Interviewer: The target is a TonB family protein from Lewinellaceae, and the sequence may be one domain of it.
Target sequence: MLPARSPYLRLSLFLSLFCSTFAVGYYASTPTVVESPPYACKLYLNRPVEVPGREIHQLVDQMPVFPGAGCRSLSFYDDRKECGEQALMEYVYSHLEYPKTARQNAVTGVAVVSFVVEPDGTLSTIRVLRDPGAGTGEAAAEVIRRMQKDNLRWEPGLLDGRDVRVRFNLPVRFDLR
Starting binder, the first working design: EALEEFEEELRELESMKNQMMSMLLLMYRYGGEDESEEERERRLEEDAEELLEILEEELDEMMEEFYEELEEEERRRR

Here is the predicted structure of the unmutated complex.
């Protein structure tokens, strides 16, 4: 009987939770050196944030909330969260423009846009994590830029009673129905 | 140590997964009236698989970093 504290037992349980298979042979045949392609770009993207107060959090006590109409007056976070999520979907699909080339080529799928909600409720560091192609990733990012232009102020995330910088990952579906 | 850092990174990855899947479910409910339930379920599965690719890439990077740190810890003990 294997001990319950084995690191391999924990990894096995984690992998089964994802219900996906990782290609273990991938490590045996693939070099891990990543210096050949955009060397300077990797350094900027992977540089740790060591300045106090500049850390970007992914795990927080309360996630940021989109400033939907009437949502901010609700007393409880769970109510504001639900209100804000519905308003966010309405905002996204009201402002999303399907690129002409994507429509002509029947490009569909889910784009993922990542951005940071700052403690003052502004948005920064907009990146496209997944791009179905033909301009769909950029179209999704433009919705977030529209929020900046409209001066929308999100409710910031909370960690240990403080407003913190939080990374928000927003999937946006492009569907031709 | 390396194990503690890896476990913290796993919790952060799980938070990212939960956030993205929660938003995906909202998209399912928001746009679902004009489709059969079978069409919506198929689209949800396809969308979820696409999002899982992002998480798999992140986990691969975390696994590589973890094994490198384990090797460093073994060298320090010797």
């Amino acid at each position: 009987m294997l001990p319950a504290r084995s690191p391999y037992l924990r990894l096995s349980l984690f992998l089964s939770l994802f219900c996906s298979t990782f290609a273990v042979g991938y490590y045996a045949s693939t070099p891990t050196v990543v210096e050949s392609p955009p060397y300077a770009c990797k350094l900027y993207l992977n540089r740790p944030v060591e300045v106090p107060g500049r850390e970007i959090h992914q795990l927080v006590d309360q996630m940021p909330v989109f400033p939907g109409a009437g949502c901010r007056s609700l007393s409880f976070y769970d109510d504001r969260k639900e209100c804000g999520e519905q308003a966010l979907m309405e905002y996204v699909y009201s402002h999303l423009e399907y690129p002409k080339t994507a429509r002509q080529n029947a490009v569909t799928g889910v784009a993922v846009v990542s951005f940071v909600v700052e403690p003052d409720g502004t948005l920064s560091t907009i990146r496209v994590l997944r791009d179905p192609g033909a301009g769909t990733g950029e179209a999704a990012a433009e919705v977030i830029r529209r929020m900046q232009k409209d001066n929308l102020r999100w409710e910031p995330g909370l960690l240990d009673g403080r407003d913190v910088r939080v990374r928000f990952n927003l999937p946006v579906r492009f569907d031709l129905r | 140590e390396a194990l503690e850092e890896f476990e913290e990174e796993l919790r952060e990855l799980e938070s990212m997964k939960n956030q993205m899947m929660s938003m995906l479910l909202l998209m399912y409910r928001y746009g679902g009236e004009d489709e059969s339930e079978e069409e919506r379920e198929r689209r949800l599965e396809e969308d979820a698989e696409e999002l899982l690719e992002i998480l798999e890439e992140e986990l691969d990077e975390m696994m590589e970093e973890f094994y490198e740190e384990l090797e460093e810890e073994e060298r320090r003990r010797r």

Designer: Every structure and ranking discussed here is computed by a structure prediction model, and none has been tested by experiment.

Interviewer: Take the first mutant, with two changes: M27D in the binder's helix 1 and D47Q in its helix 2. How does it fare?

Designer: It underperforms the working design in silico by a large margin, so neither change is kept. M27 packs on target Y93, P171, V172 and R173, while D47 packs on target V110 and forms a salt bridge with target R173. The model finds no reliable placement for the mutant, so there are no new contacts to read. Charge is a likely problem: M27D puts a negative group in a largely nonpolar spot, and D47Q removes the one that pairs with R173. The two effects can't be separated here.

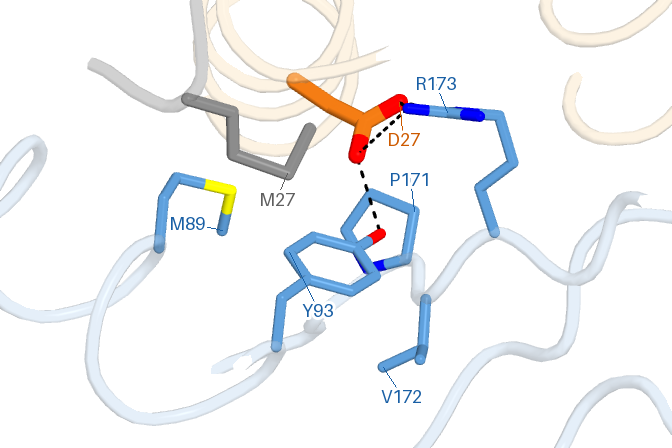
Close-up of M27D, with the old side chain in gray, the new one in orange and target residues M89, Y93, P171, V172 and R173 in blue. Each close-up shows one of several predicted models, with close polar atoms joined by dashes; the discussion ignores those that don't recur across predictions.

Interviewer: Next is a single change, G31L, at the end of helix 1.

Designer: This mutant is more likely to bind, by the model, and becomes the working design. G31 has no steady contact with the target, whereas L31 packs on target Y93, an aromatic residue in a helix. The pose shifts and some contacts go: L26 leaves target M89, R43 stops packing on target R173, and E50 loses its H-bond to the backbone of target V110. The added nonpolar contact probably outweighs those losses.

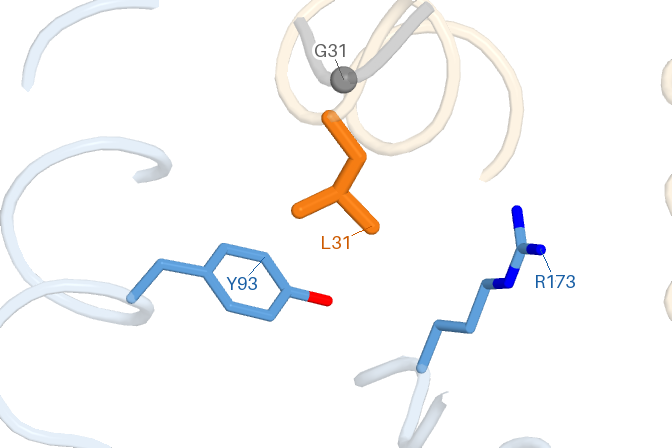
Close-up of G31L, with target residues Y93 and R173.

Interviewer: With L31 in place, the next mutant pairs L26V in helix 1 with E50Q in helix 2.

Designer: It outperforms the working design in silico, and both changes are carried forward. L26 packs on target E85; V26 packs on E85 and M89, both in a target helix. E50 packs on target R130 and forms a salt bridge with it. Q50 gives up the salt bridge but still packs there, and its side chain H-bonds to the backbone of target V110, on a strand. Elsewhere, M23 loses its packing on E85. An uncharged polar side chain can still serve a backbone, which may help at 50, but the gain belongs to the pair.

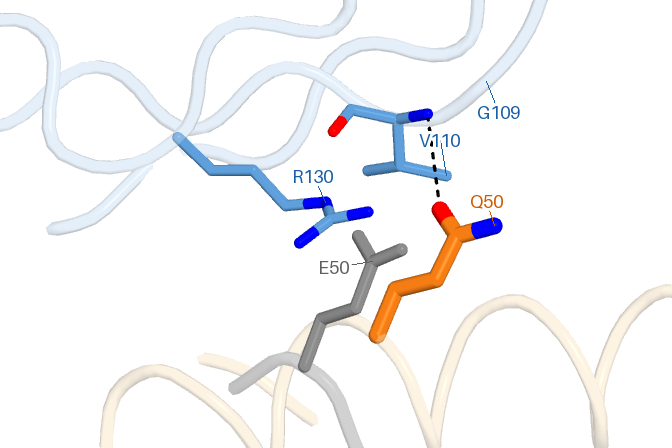
Close-up of E50Q, with target residues G109, V110 and R130.

Interviewer: Back to position 27 in helix 1, this time with M27Q alone.

Designer: It is less likely to bind, by the model, so M27 stays. That is not obvious from the contacts. Q27 still packs on target M89, Y93, V172 and R173, as M27 does, and it adds H-bonds to Y93 and to the backbone of P171 and R173. The one listed loss is L24's packing on P171. A plausible reading is that a polar side chain pays a price for being buried among nonpolar neighbors, which the new H-bonds don't repay.

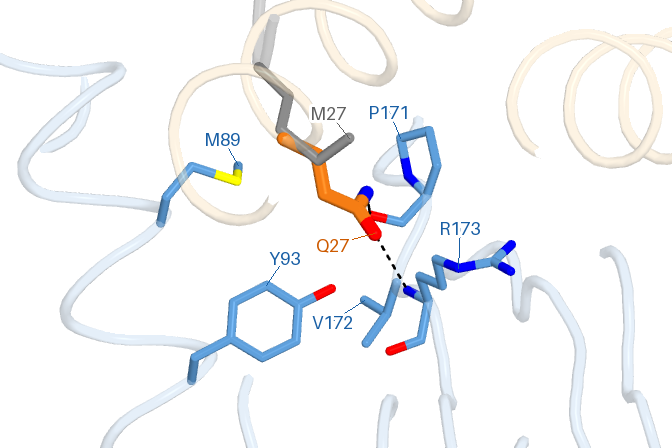
Close-up of M27Q, with target residues M89, Y93, P171, V172 and R173.

Interviewer: What about E65Q, in helix 2?

Designer: The model ranks it level with the working design, which stays unchanged. Neither E65 nor Q65 has a steady target contact. Removing a charge that meets nothing on the target would be expected to matter little.

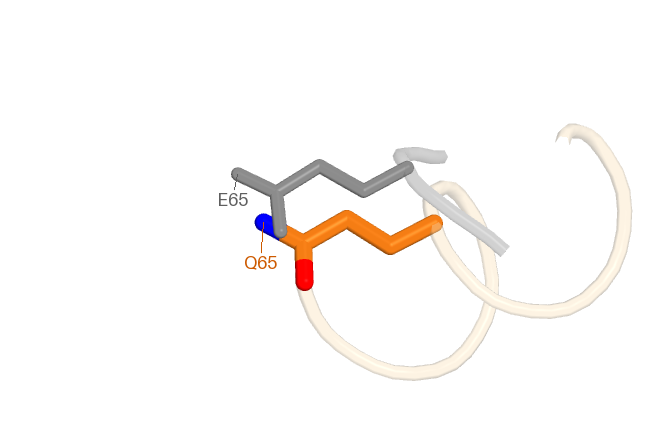
Close-up of E65Q, where no target residue is close enough to be drawn.

Interviewer: And D60E, also in helix 2? It keeps the charge and lengthens the side chain.

Designer: Again there is no real difference in silico, and D60 is retained. D60 forms a salt bridge with target R10, in a helix, and E60 has no steady contact. Meanwhile the pose shifts and L59 packs on target F18. The salt bridge may therefore contribute little in this model, or the new packing may offset its loss.

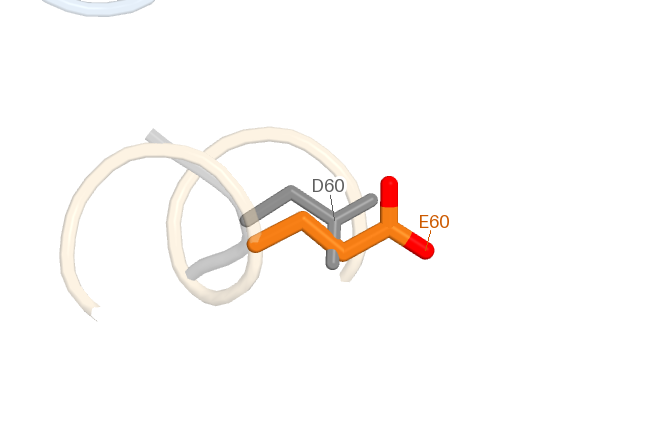
Close-up of D60E, with the old binder laid onto the new pose and no target residue close enough to be drawn.

Interviewer: Suppose D60E and E65Q are combined.

Designer: The pair also ties with the working design, and neither change is adopted. The D60 salt bridge to target R10 is lost once more, and Q65 comes only marginally near target L43 and Y44. This agrees with the single changes: the model tolerates both substitutions, together or apart.

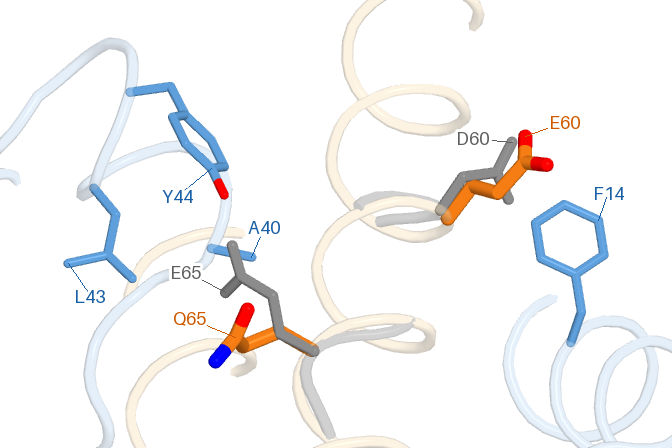
Close-up of E65Q and D60E, with the old binder laid onto the new pose and target residues F14, A40, L43 and Y44.

Interviewer: The next mutant has S22Q in helix 1 and E69D in helix 2.

Designer: By the model it is about as likely to bind as the working design, which stands. That is despite several added contacts. S22 has only a slight contact with target E85, while Q22 H-bonds to it. E69 touches nothing steadily, while D69 forms a salt bridge with target R47, in a loop. M23 also gains packing on target E85 and L170. Polar contacts at an exposed edge often compete with water, which could explain the lack of benefit.

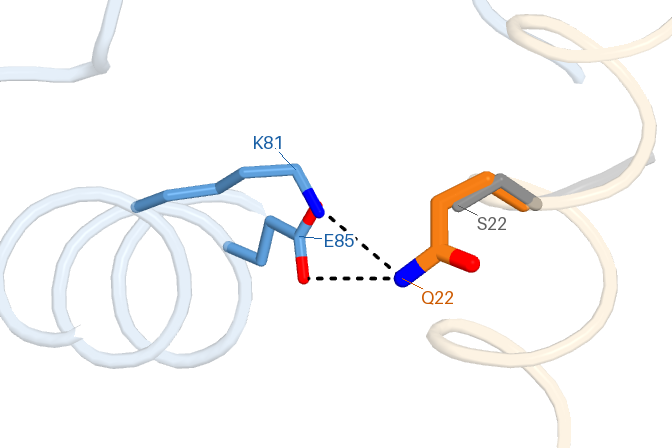
Close-up of S22Q, with the old binder laid onto the new pose and target residues K81 and E85.

Interviewer: L13I, in helix 1, only rearranges a nonpolar side chain. What happens?

Designer: The mutant underperforms in silico, so L13 remains. Both L13 and I13 make just a faint contact with target L17, and Y67 even gains packing on target R5. The contacts don't explain the drop.

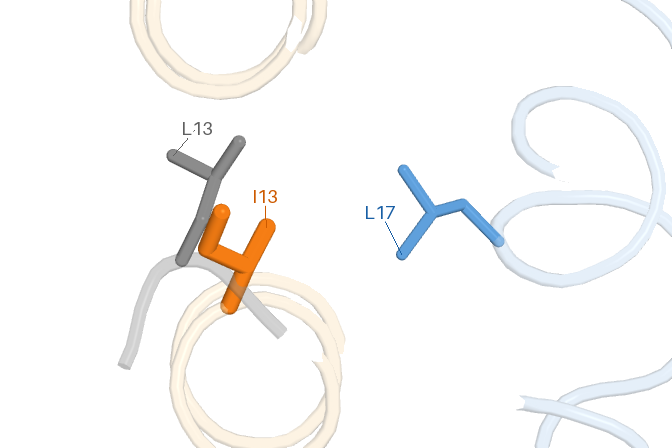
Close-up of L13I, with target residue L17.

Interviewer: Now Y28D in helix 1 together with D47W in helix 2.

Designer: This one is less likely to bind, by the model, and both changes are dropped. Y28 packs on target R173; D28 forms a salt bridge with it instead. D47 has both packing on V110 and a salt bridge to R173, and W47 keeps only packing, on the same two residues. L31 gains packing on R173, Q50's backbone H-bonds to target R130, and L59 packs on target F14, but L24 leaves P171. The negative charge near R173 has in effect moved from 47 to 28, and that seems a poor exchange, though the changes can't be judged separately.

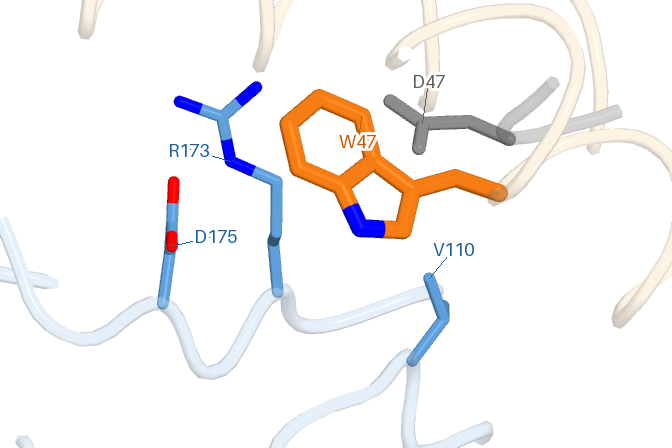
Close-up of D47W, with target residues V110, R173 and D175.

Interviewer: Position 28 again, with a milder change: Y28F, plus L51M in helix 2.

Designer: It ranks below the working design, so Y28 and L51 stay. F28 still packs on target R173. L51 packs on target P171, and M51 reaches both P171 and V110. Q50's backbone also gains an H-bond to R130. Nothing in these contacts accounts for the worse result, and either change could be responsible.

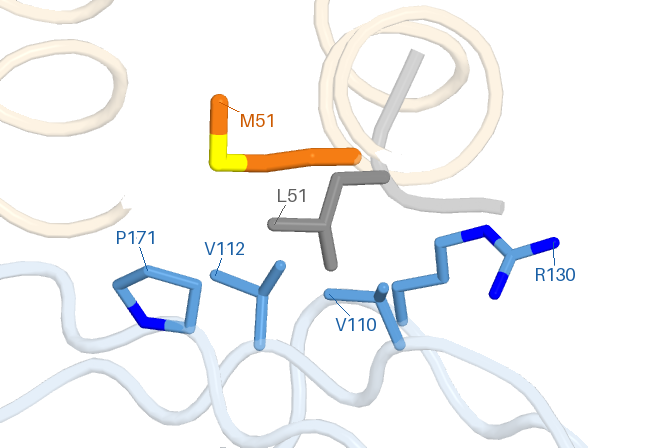
Close-up of L51M, with target residues V110, V112, R130 and P171.

Interviewer: Next come E14D in helix 1 and M63I in helix 2.

Designer: The outcome is a near tie, and the working design holds. E14 lies at the fringe of target L17, and D14 at the fringe of L15. M63 packs on target L9 and L13, contacts that I63 loses. L51 gains packing on strand residues V110 and V112, which may compensate.

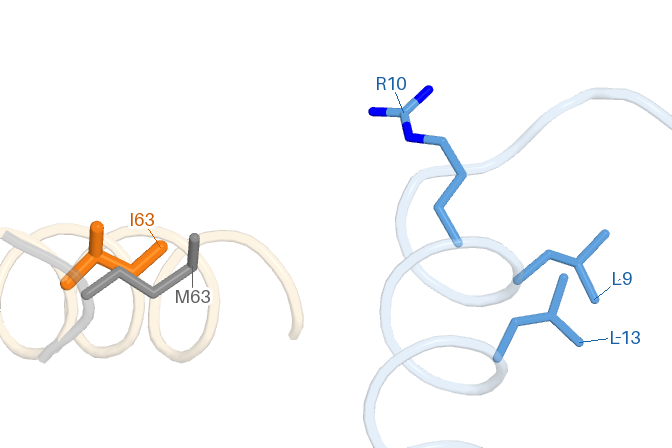
Close-up of M63I, with target residues L9, R10 and L13.

Interviewer: E5K, near the start of helix 1, reverses a charge, and A48V in helix 2 adds bulk. Does that mutant differ?

Designer: Hardly, by the model, and neither change is taken up. E5 has a weak contact with target R47, and K5 has none, as expected when like charges meet. Position 48 has no steady target contact before or after. Y28 loses its packing on R173, yet the ranking holds.

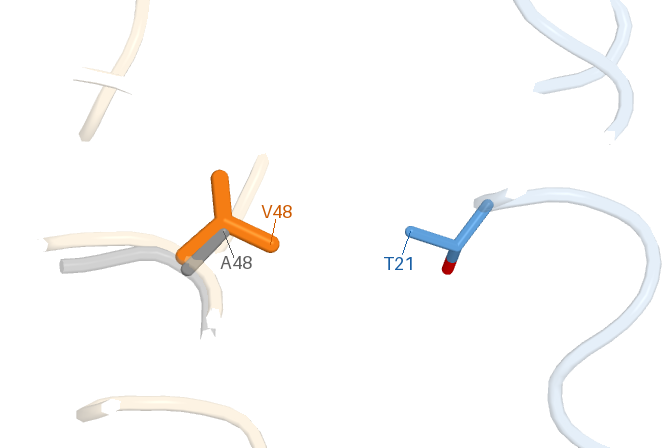
Close-up of A48V, with target residue T21.

Interviewer: Then E14F and Y30M, both in helix 1.

Designer: The mutant is less likely to bind, by the model, and the working design is kept. F14 packs on target L17, which E14 only grazes. Y30 packs on target M89, E90 and Y93; M30 keeps the first two but loses Y93. Q19 gains packing on target F168, M23 gains E85 and L88, and L24 loses P171. Losing an aromatic partner for Y93 may matter, but E14F could also be to blame.

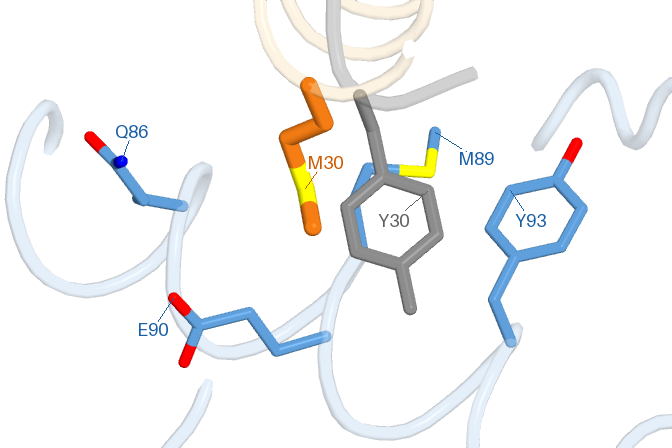
Close-up of Y30M, with target residues Q86, M89, E90 and Y93.

Interviewer: What about S15L in helix 1 combined with L31G, which restores the original glycine?

Designer: It falls far behind the working design in silico, and both changes are rejected. S15 packs on target Q58 and L59, in a loop, and its side chain H-bonds to the backbone of Q58. L15 keeps the packing but cannot make that H-bond. G31 loses the packing on Y93, and M27 leaves Y93 too. M16 also loses Q58, and Q19 its H-bond to target N169, while Q50's backbone gains one to R130. Losing polar and nonpolar contacts together fits the large drop, without dividing the blame.

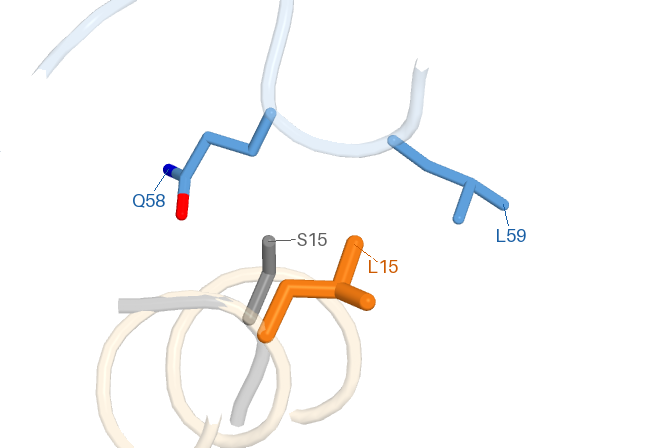
Close-up of S15L, with the old binder laid onto the new pose and target residues Q58 and L59.

Interviewer: Helix 2 again: D47F with L52I.

Designer: This mutant is much less likely to bind, by the model, so D47 and L52 stay. F47 packs on target G109, V110 and R173 but has no charge to pair with R173. L52 packs on target F18, and I52 has no steady contact. L31 gains R173, while L24 loses P171 and I54 loses L129. The missing charge is a reasonable suspect, with L52I a possible contributor.

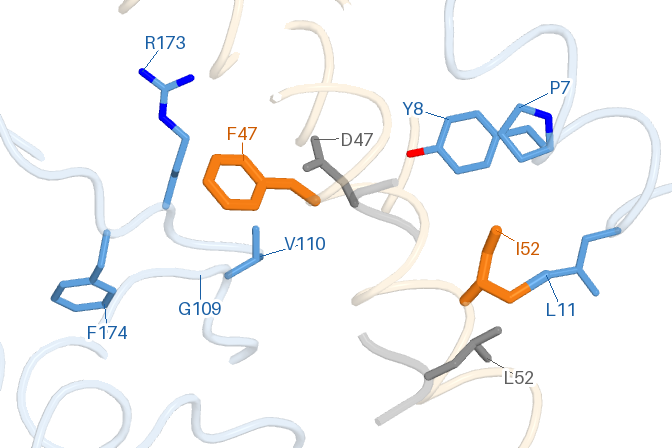
Close-up of D47F and L52I, with target residues P7, Y8, L11, G109, V110, R173 and F174.

Interviewer: And L25Q in helix 1 with Q50M in helix 2?

Designer: It underperforms the working design in silico, and neither change is kept. L25 packs on target V24, a contact Q25 loses. M50 still packs on R130 but can't form Q50's side-chain H-bond to the V110 backbone. Each change seems to mismatch polarity with its surroundings, though their shares are unknown.

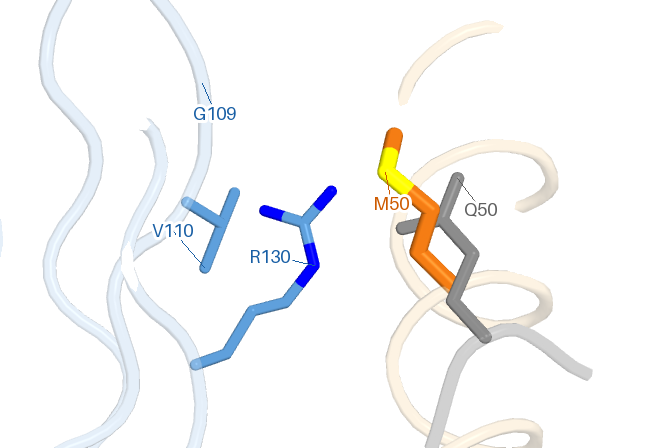
Close-up of Q50M, with target residues G109, V110 and R130.

Interviewer: So which design ends up on top?

Designer: The one carrying G31L, L26V and E50Q, which the model ranks far above the start, with a confidently predicted interface.
Best design: EALEEFEEELRELESMKNQMMSMLLVMYRYLGEDESEEERERRLEEDAEQLLEILEEELDEMMEEFYEELEEEERRRR

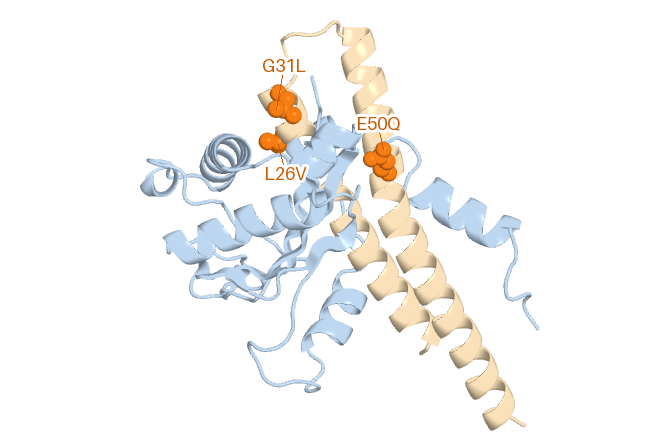
The whole complex, with the target in pale blue, the binder in pale orange and the side chains that differ from the start as orange spheres.

Interviewer: What does this target want from a binder?

Designer: The predictions favor a nonpolar face on helix 1. Position 27 should stay methionine: glutamine alone does worse, and aspartate fails in a pair. Leucine at 31 helps on its own by reaching Y93, and Y30 is best left aromatic, though its only test is shared. Valine at 26 is supported only alongside E50Q.

Polar groups pay off at particular places. Keep S15 for the Q58 backbone and Q50 for the V110 backbone, both tentatively, since their tests are paired. Keep aspartate at 47, facing R173: glutamine, tryptophan and phenylalanine all rank lower there, though always with a second change. L25 and L52 also look worth keeping, on similarly shared evidence.

Positions 60 and 65 tolerate the changes tried, so they are poor places to seek gains. Avoid polar side chains at 27, avoid giving up the charge at 47, and don't assume an added contact means better predicted binding: M27Q adds H-bonds and still loses ground.